The target is a cupin domain-containing protein from Bacillota, possibly a single domain of a longer chain. The binder is a nanobody, and both chains are numbered sequentially.

Target sequence: MTNPNRNFELFKVEVKPHCEYNSDGHAPKTQEYILVARGELTIQLATGKYVLKEGDSIHFDCYLPHIFINHLDTMLEFTDIIYYL

Starting nanobody: EVQLVESGGGLVQAGDSLRLSCTASGRTSGILATAWFRQAPGKEREFVSVINRFNGNTDYADSVRGRFSISADSAKNTVYLQMNSLKPEDTAVYYCAVAFVWVSSLLGDPSFYDHWGQGTQVTVSS

Predicted complex (target, then binder):
């Protein structure tokens, strides 16, 4: 047993103009952290809709379905970390 | 439903310390932001401090930075505000508030928070 703790995944996500990406959610208590690198992210969660600009971050429990939306005419890029308990 | 109860307020002298508590009950699973706000008579509710309930990150209003400290005891579902070197300007009703998401740009905005306590009075005499 050489690596007893693999409790997160890190992604670079690109969303084309006027496109969206749907997530069905993850295991209960799984945490998701997003940092917007370029463009503007609209994220729809069970708790509400939030707009993040470059440099903004959001942290939420990603158990329930959520949607990442690019409403602009430019590329959206963000770092996405999924942390498993 | 989430219920929040603040406690620890009172009448103290300038330079004294107080520790406020905010205890959450009910559907507390998933709370990510717990913040303190305060409202002095005739003024708008203003941000004091916030803690991320998952990773422990904190932030403070400039007016209290270095004097106030926020912390959490997850076993008790309680968040504390340690207030040191109190000034008459700190006199206010202090409210705790929670949100189920942490959005960096909205932490100081009262409208961001979903649930609020009833408040605890802090009075600092000169």
């Amino acid at each position: 047993m050489t690596n007893p703790n693999r409790n997160f995944e890190l992604f670079k996500v690109e969303v084309k103009p006027h496109c969206e990406y749907n997530s069905d959610g993850h295991a209960p208590k799984t945490q998701e952290y997003i940092l917007v690198a370029r463009g503007e992210l609209t994220i729809q969660l069970a708790t509400g809709k939030y707009v993040l600009k470059e440099g903004d971050s959001i942290h939420f429990d990603c158990y329930l379905p959520h949607i990442f939306i690019n409403h602009l005419d430019t590329m959206l890029e963000f770092t996405d970390i999924i942390y498993y308990l | 439903e989430v219920q929040l109860v603040e406690s620890g307020g009172g009448l103290v002298q300038a330079g004294d310390s107080l520790r406020l508590s905010c205890t959450a009950s009910g559907r507390t699973s998933g709370i990510l932001a717990t913040a303190w706000f305060r409202q002095a008579p005739g003024k708008e509710r203003e941000f004091v401090s916030v803690i991320n309930r998952f990773n422990g990150n904190t932030d403070y209003a400039d007016s209290v930075r270095g004097r106030f400290s926020i912390s959490a005891d997850s076993a008790k579902n309680t968040v504390y505000l340690q207030m040191n070197s109190l000034k008459p300007e700190d006199t206010a009703v202090y409210y705790c508030a929670v949100a189920f998401v942490w959005v960096s740009s909205l932490l100081g905005d009262p409208s961001f928070y979903d649930h609020w306590g009833q408040g605890t009075q802090v009075t600092v005499s000169s």

The site consists mainly of strands, including the target's G55 to D61 stretch, Q31, Y33, L45, Y50 and L52, with T47 and L85 in loops. All structures and changes in binding described here are computed, not measured.

## Round 1

What follows from F100->L, V101->L and S105->T in the nanobody's CDR3 loop? V101 rests against target L45, Y50 and I58, S105 grazes target D56, and F100 has no lasting contact.

Prediction: The set is strongly deleterious relative to the starting design. The model cannot place this variant reliably, so the cause is unclear, though leucine may crowd the space valine fills.

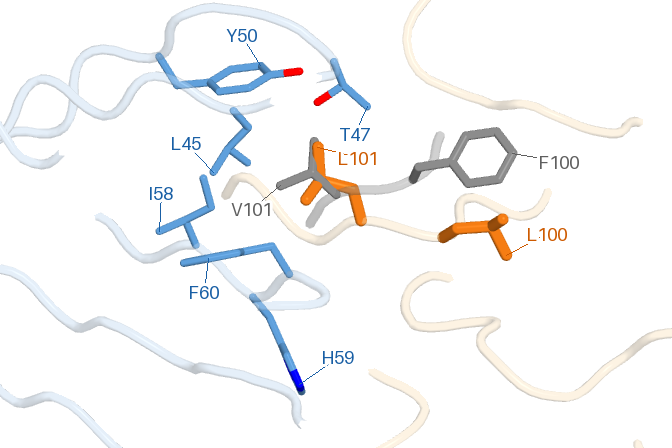
V101->L and F100->L near target L45, Y50 and I58, with old side chains gray, new ones orange and target residues blue. In every panel, a dashed line is a polar contact in that particular model; only those that persist from model to model count as bonds in the text.

## Round 2

How do N52->Q and S105->D fare? N52, in CDR2, hydrogen-bonds to target H59, and S105 brushes target D56.

Prediction: They are strongly deleterious, leaving no dependable structure of the complex. Glutamine may overreach H59, or the new aspartate may repel D56.

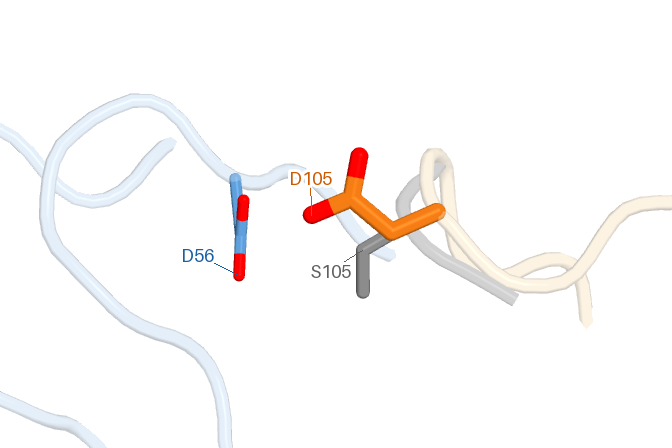
S105->D beside target D56.

## Round 3

What about V101->R, W102->L and S104->T? V101 meets target L45, Y50 and I58. W102 lies against target H59, and the backbones of W102 and S104 pair with target H59 and S57, respectively.

Prediction: A strongly deleterious change results, and the binding position is uncertain. Burying arginine's charge among hydrophobic side chains is one plausible cost.

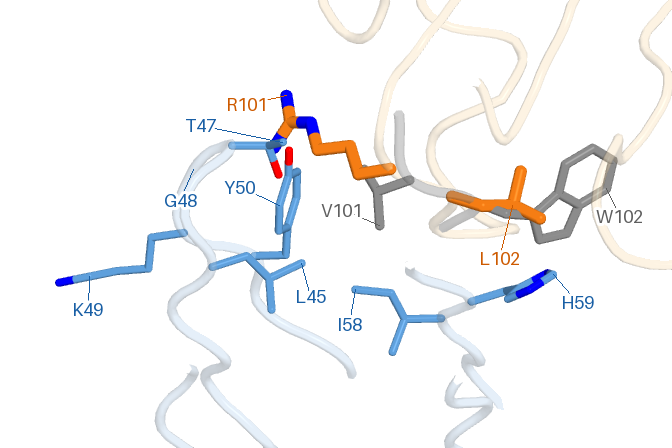
V101->R and W102->L, overlaid on the earlier design's pose, near target L45, Y50, I58 and H59.

## Round 4

What do L32->I and F54->Y do? L32, in CDR1, contacts target H59, while F54 lies against target Q31, H59, Y83 and L85.

Prediction: The pair is beneficial and becomes the running best. I32 reaches F60 as well as H59, and Y54 keeps its predecessor's partners except Y83. Isoleucine's branching may fit better, but the replacements cannot be credited separately.

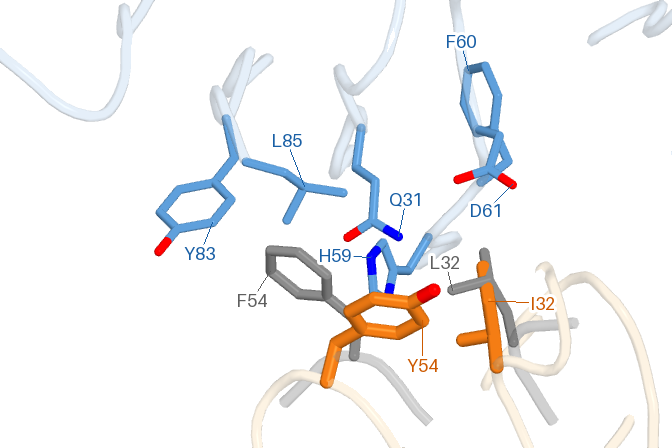
F54->Y and L32->I among target Q31, H59, F60, Y83 and L85.

## Round 5

How does the running best respond to I32->V and V103->I? I32 touches target H59 and F60, and V103 touches target Y50 and I58.

Prediction: The effect is strongly deleterious, with no trustworthy placement. Removing a carbon at 32 may leave a gap, while adding one at 103 may cause crowding.

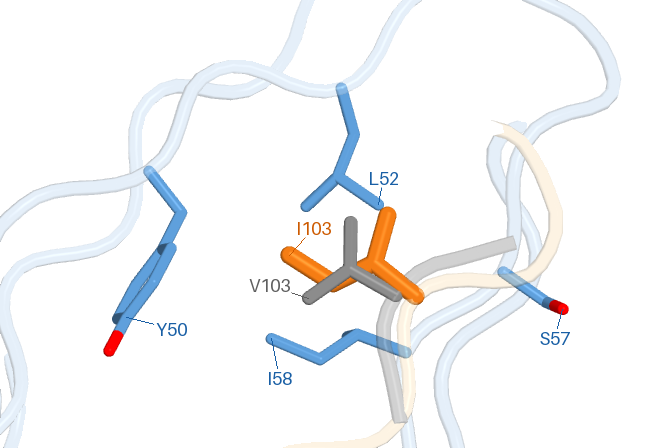
V103->I near target Y50, L52 and I58.

## Round 6

What comes of I31->F and F100->H? Neither nanobody residue touches the target consistently.

Prediction: Together they are beneficial, and both join the running best. H100 now leans on target T47, while F31 still makes no lasting contact. The more polar ring may suit threonine, although F31 could contribute by shaping its own loop.

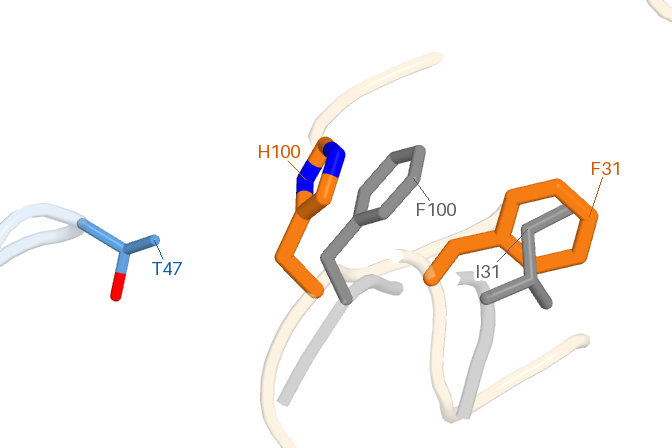
F100->H and I31->F, shown with target T47.

## Round 7

What happens with I32->V, Y54->H and L106->D? I32 contacts target H59 and F60, Y54 contacts target Q31, H59 and L85, and L106 skims target Y50.

Prediction: This combination is strongly deleterious. V32 loses F60, H54 loses L85, and D106 has no regular partner. The lost hydrophobic contact probably outweighs a new hydrogen bond from nanobody S105 to target D56.

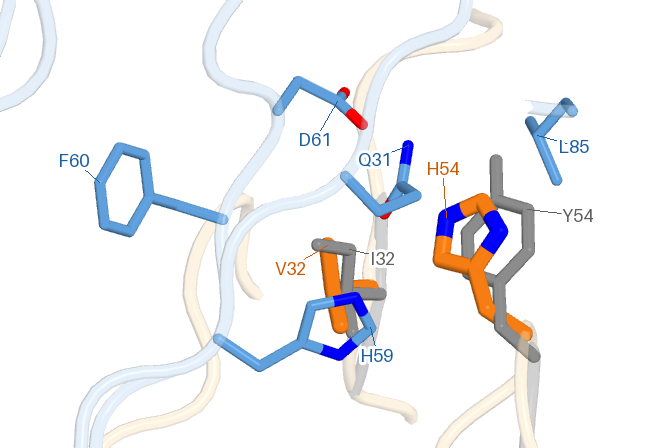
Y54->H and I32->V near target Q31, H59, F60 and L85.

## Round 8

Where do G30->K and S105->A lead? G30 only brushes target D61, as S105 does target D56.

Prediction: They prove strongly deleterious. The light contacts persist, K30 forms no salt bridge, and nanobody H100 gains a hydrogen bond to target T47. These contacts do not explain the drop.

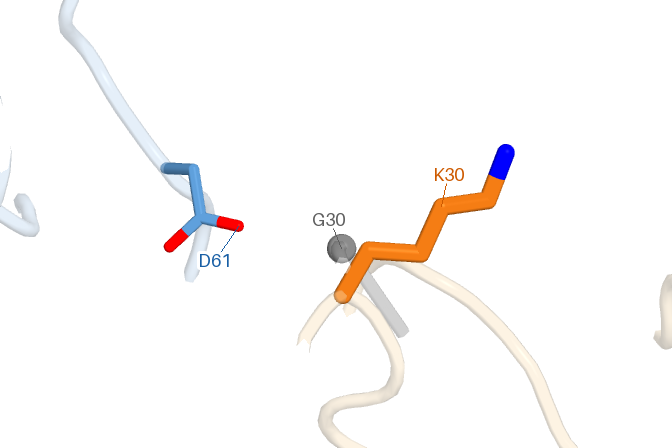
G30->K beside target D61.

## Round 9

How do W102->Q and S104->L compare with the running best? W102 rests on target H59, and S104 nestles against target S57, each also pairing backbone to backbone.

Prediction: The change is deleterious. Backbone pairing survives, but the close fit against H59 and S57 goes. Nanobody L104 and S105 gain hydrogen bonds to target D56, and V103 reaches target L52, yet these may not make up for the tryptophan ring.

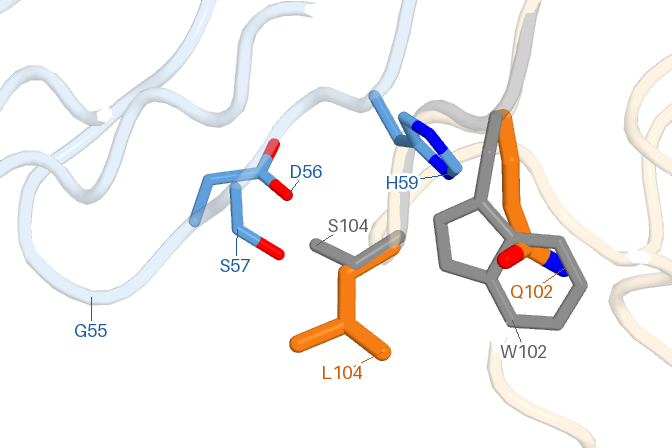
S104->L and W102->Q along target G55, D56, S57 and H59.

## Round 10

What is the effect of S104->R and F112->L? S104 touches and hydrogen-bonds to target S57, while F112 lies against target Y50.

Prediction: In this background they are strongly deleterious. The modelled complex is too uncertain to show why.

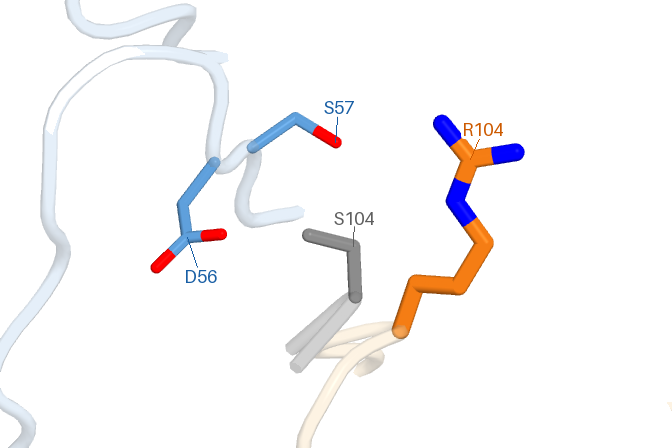
S104->R near target D56 and S57.

## Round 11

What do G30->S, Y54->L and F112->H bring? G30 grazes target D61, Y54 spans target Q31, H59 and L85, and F112 meets target Y50.

Prediction: The result is deleterious. S30 still grazes D61, L54 retains only H59, and H112 scarcely reaches Y50. Nanobody S105 gains a hydrogen bond to target D56, but leucine probably covers too little of tyrosine's former surface.

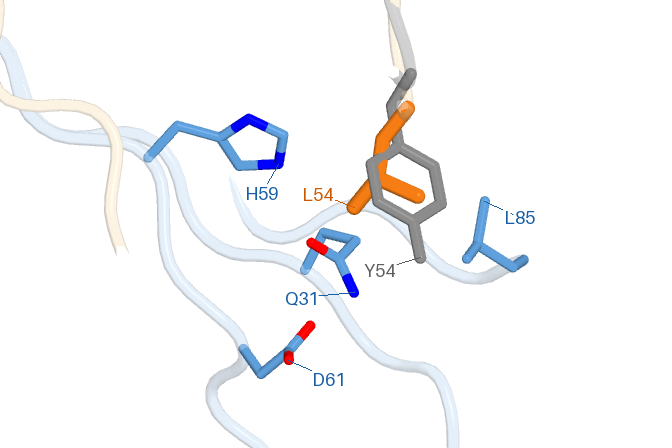
Y54->L near target Q31, H59 and L85.

## Round 12

What if G30->Y accompanies S104->Y? G30 sits at the edge of target D61, and S104 sits against target S57.

Prediction: The two tyrosines are deleterious. Y30 merely skims target D61 and Y63, and Y104 keeps only the backbone pairing with S57. Although nanobody S105 gains hydrogen bonds to target D56, the rings seem to add bulk without useful contact.

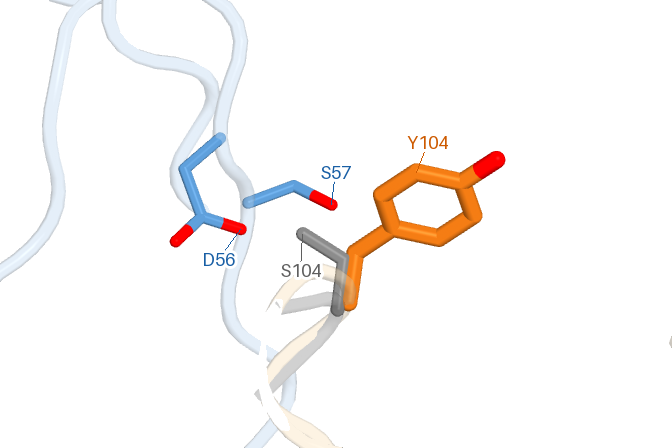
S104->Y beside target D56 and S57.

## Round 13

How about G30->R, S104->V and F112->D? The old residues respectively brush target D61, hydrogen-bond to target S57 and rest on target Y50.

Prediction: A strongly deleterious outcome follows, without a reliable binding position. Aspartate may be a poor neighbor for the Y50 ring, but the cause is unresolved.

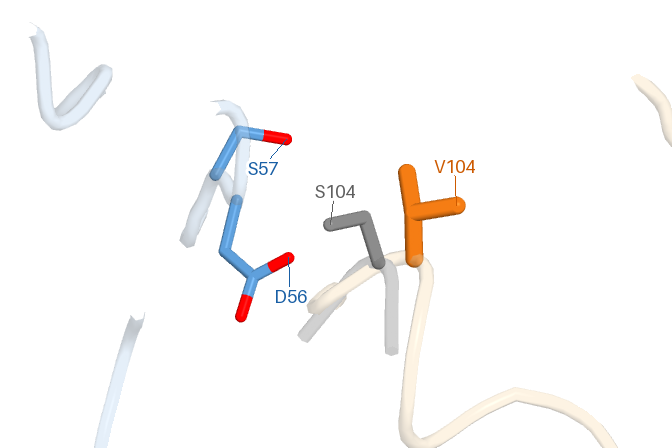
S104->V, overlaid on the earlier design's pose, near target D56 and S57.

## Round 14

What results from N52->D, S104->R and F112->L? N52 hydrogen-bonds to target H59, S104 bonds to target S57, and F112 contacts target Y50.

Prediction: The trio is beneficial and becomes the running best. D52 keeps the H59 bond, R104 retains the S57 pairing and bonds to target G55's backbone, and L112 only grazes Y50. Nanobody S105 bonds to target D56 and V103 reaches target L52, while V101 loses a contact with target F60.

This variant differs from round 10 only by N52->D, so aspartate makes the difference in this combination. Its carboxylate may accept histidine's hydrogen bond more strongly than an amide does.

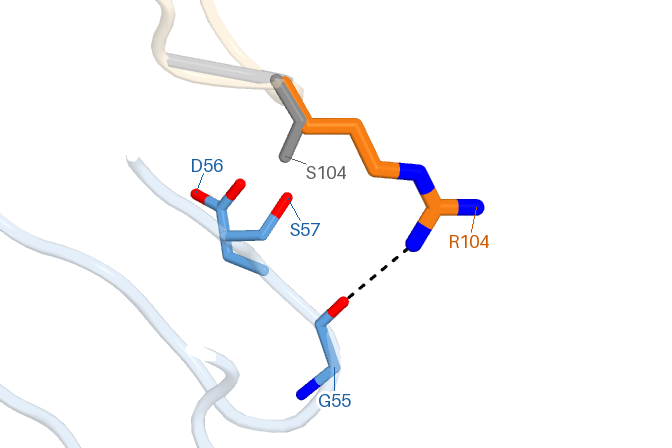
S104->R alongside target G55, D56 and S57.

## Round 15

What do G30->W and D52->Y change? G30 lightly touches target D61, and D52 hydrogen-bonds to target H59.

Prediction: These large rings are strongly deleterious, and the model settles on no convincing complex. Tyrosine may be too bulky to preserve the H59 bond.

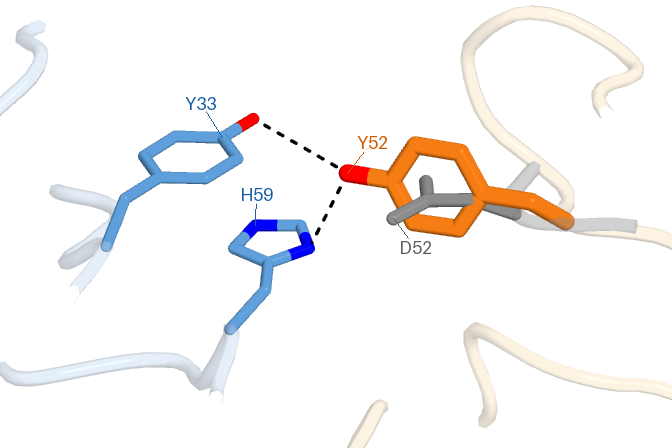
D52->Y near target Y33 and H59.

## Round 16

How do Y54->N, V101->M and R104->Q turn out? Y54 covers target Q31, H59 and L85, V101 meets target Y50 and I58, and R104 bonds to the backbone of target G55 and S57.

Prediction: Their joint effect is strongly deleterious. M101 adds contacts with target L45 and F60, and N54 hydrogen-bonds to Q31 but leaves H59 and L85. Q104 lies against S57 and loses G55. Those losses probably outweigh methionine's wider reach.

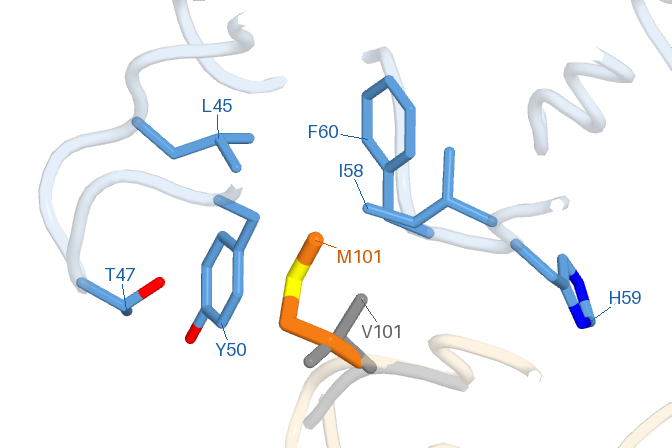
V101->M among target L45, Y50, I58 and F60.

## Round 17

What follows N55->K and S105->G? N55 hydrogen-bonds to target Y33, and S105 to target D56.

Prediction: The pair is strongly deleterious, with placement left in doubt. Lysine may fail to reproduce the Y33 bond, while glycine removes a hydroxyl and may loosen the loop.

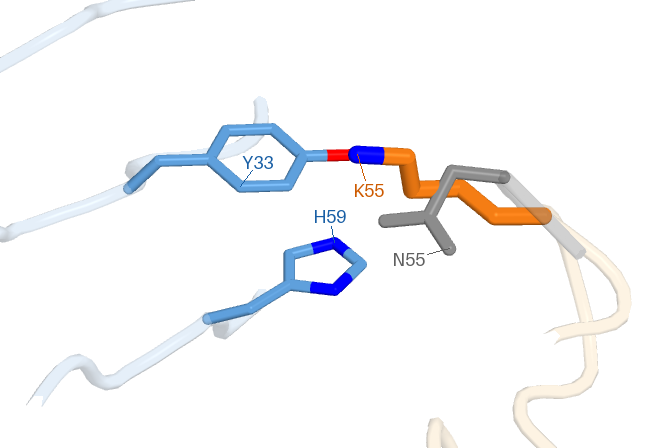
N55->K near target Y33 and H59.

## Round 18

What is the outcome of I32->D and Y54->F? I32 rests against target H59 and F60, and Y54 against target Q31, H59 and L85.

Prediction: They are strongly deleterious. D32 keeps H59 and hydrogen-bonds to Q31, but loses F60 and approaches target D61, where like charges probably repel. F54 retains only Q31.

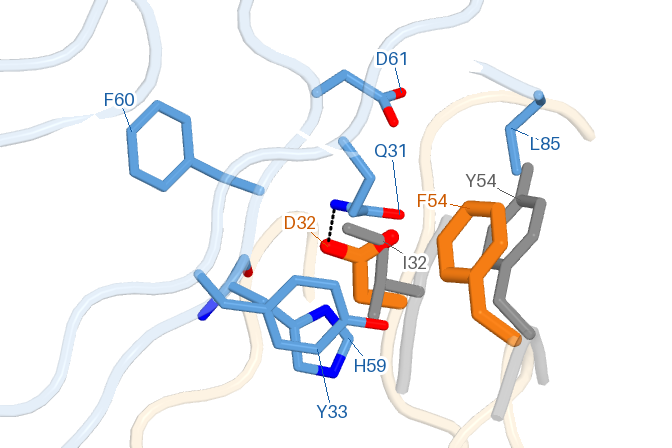
Y54->F and I32->D near target Q31, H59, F60, D61 and L85.

## What the target wants

The overall best comes from round 14 and is predicted to bind far better than the start. It carries I31->F, L32->I, N52->D, F54->Y, F100->H, S104->R and F112->L.

Final nanobody: EVQLVESGGGLVQAGDSLRLSCTASGRTSGFIATAWFRQAPGKEREFVSVIDRYNGNTDYADSVRGRFSISADSAKNTVYLQMNSLKPEDTAVYYCAVAHVWVRSLLGDPSLYDHWGQGTQVTVSS

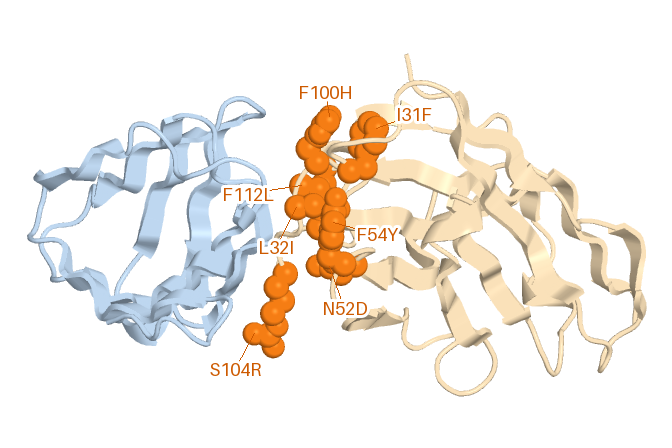
The final complex, with the target pale blue, the nanobody pale orange and side chains that differ from the start as orange spheres.

The predictions favor a CDR3 that pairs with the target's strand, through the backbones of nanobody W102 and R104 at target H59 and S57. Compact valines at 101 and 103 fit the hydrophobic patch around target Y50 and I58. Histidine at 100 meets target T47, arginine at 104 reaches target G55, and serine at 105 bonds to target D56.

Around target H59, they favor tryptophan at nanobody position 102, isoleucine at 32, a short hydrogen-bond acceptor such as aspartate at 52, and tyrosine at 54. Nanobody N55 adds a bond to target Y33.

They weigh against acidic side chains facing target D56 or D61, larger residues at nanobody positions 30, 52, 101 or 103, and smaller ones at 32, 54, 102 or 105. Every replacement was tried in company, so these preferences are inferences that may shift with neighboring residues.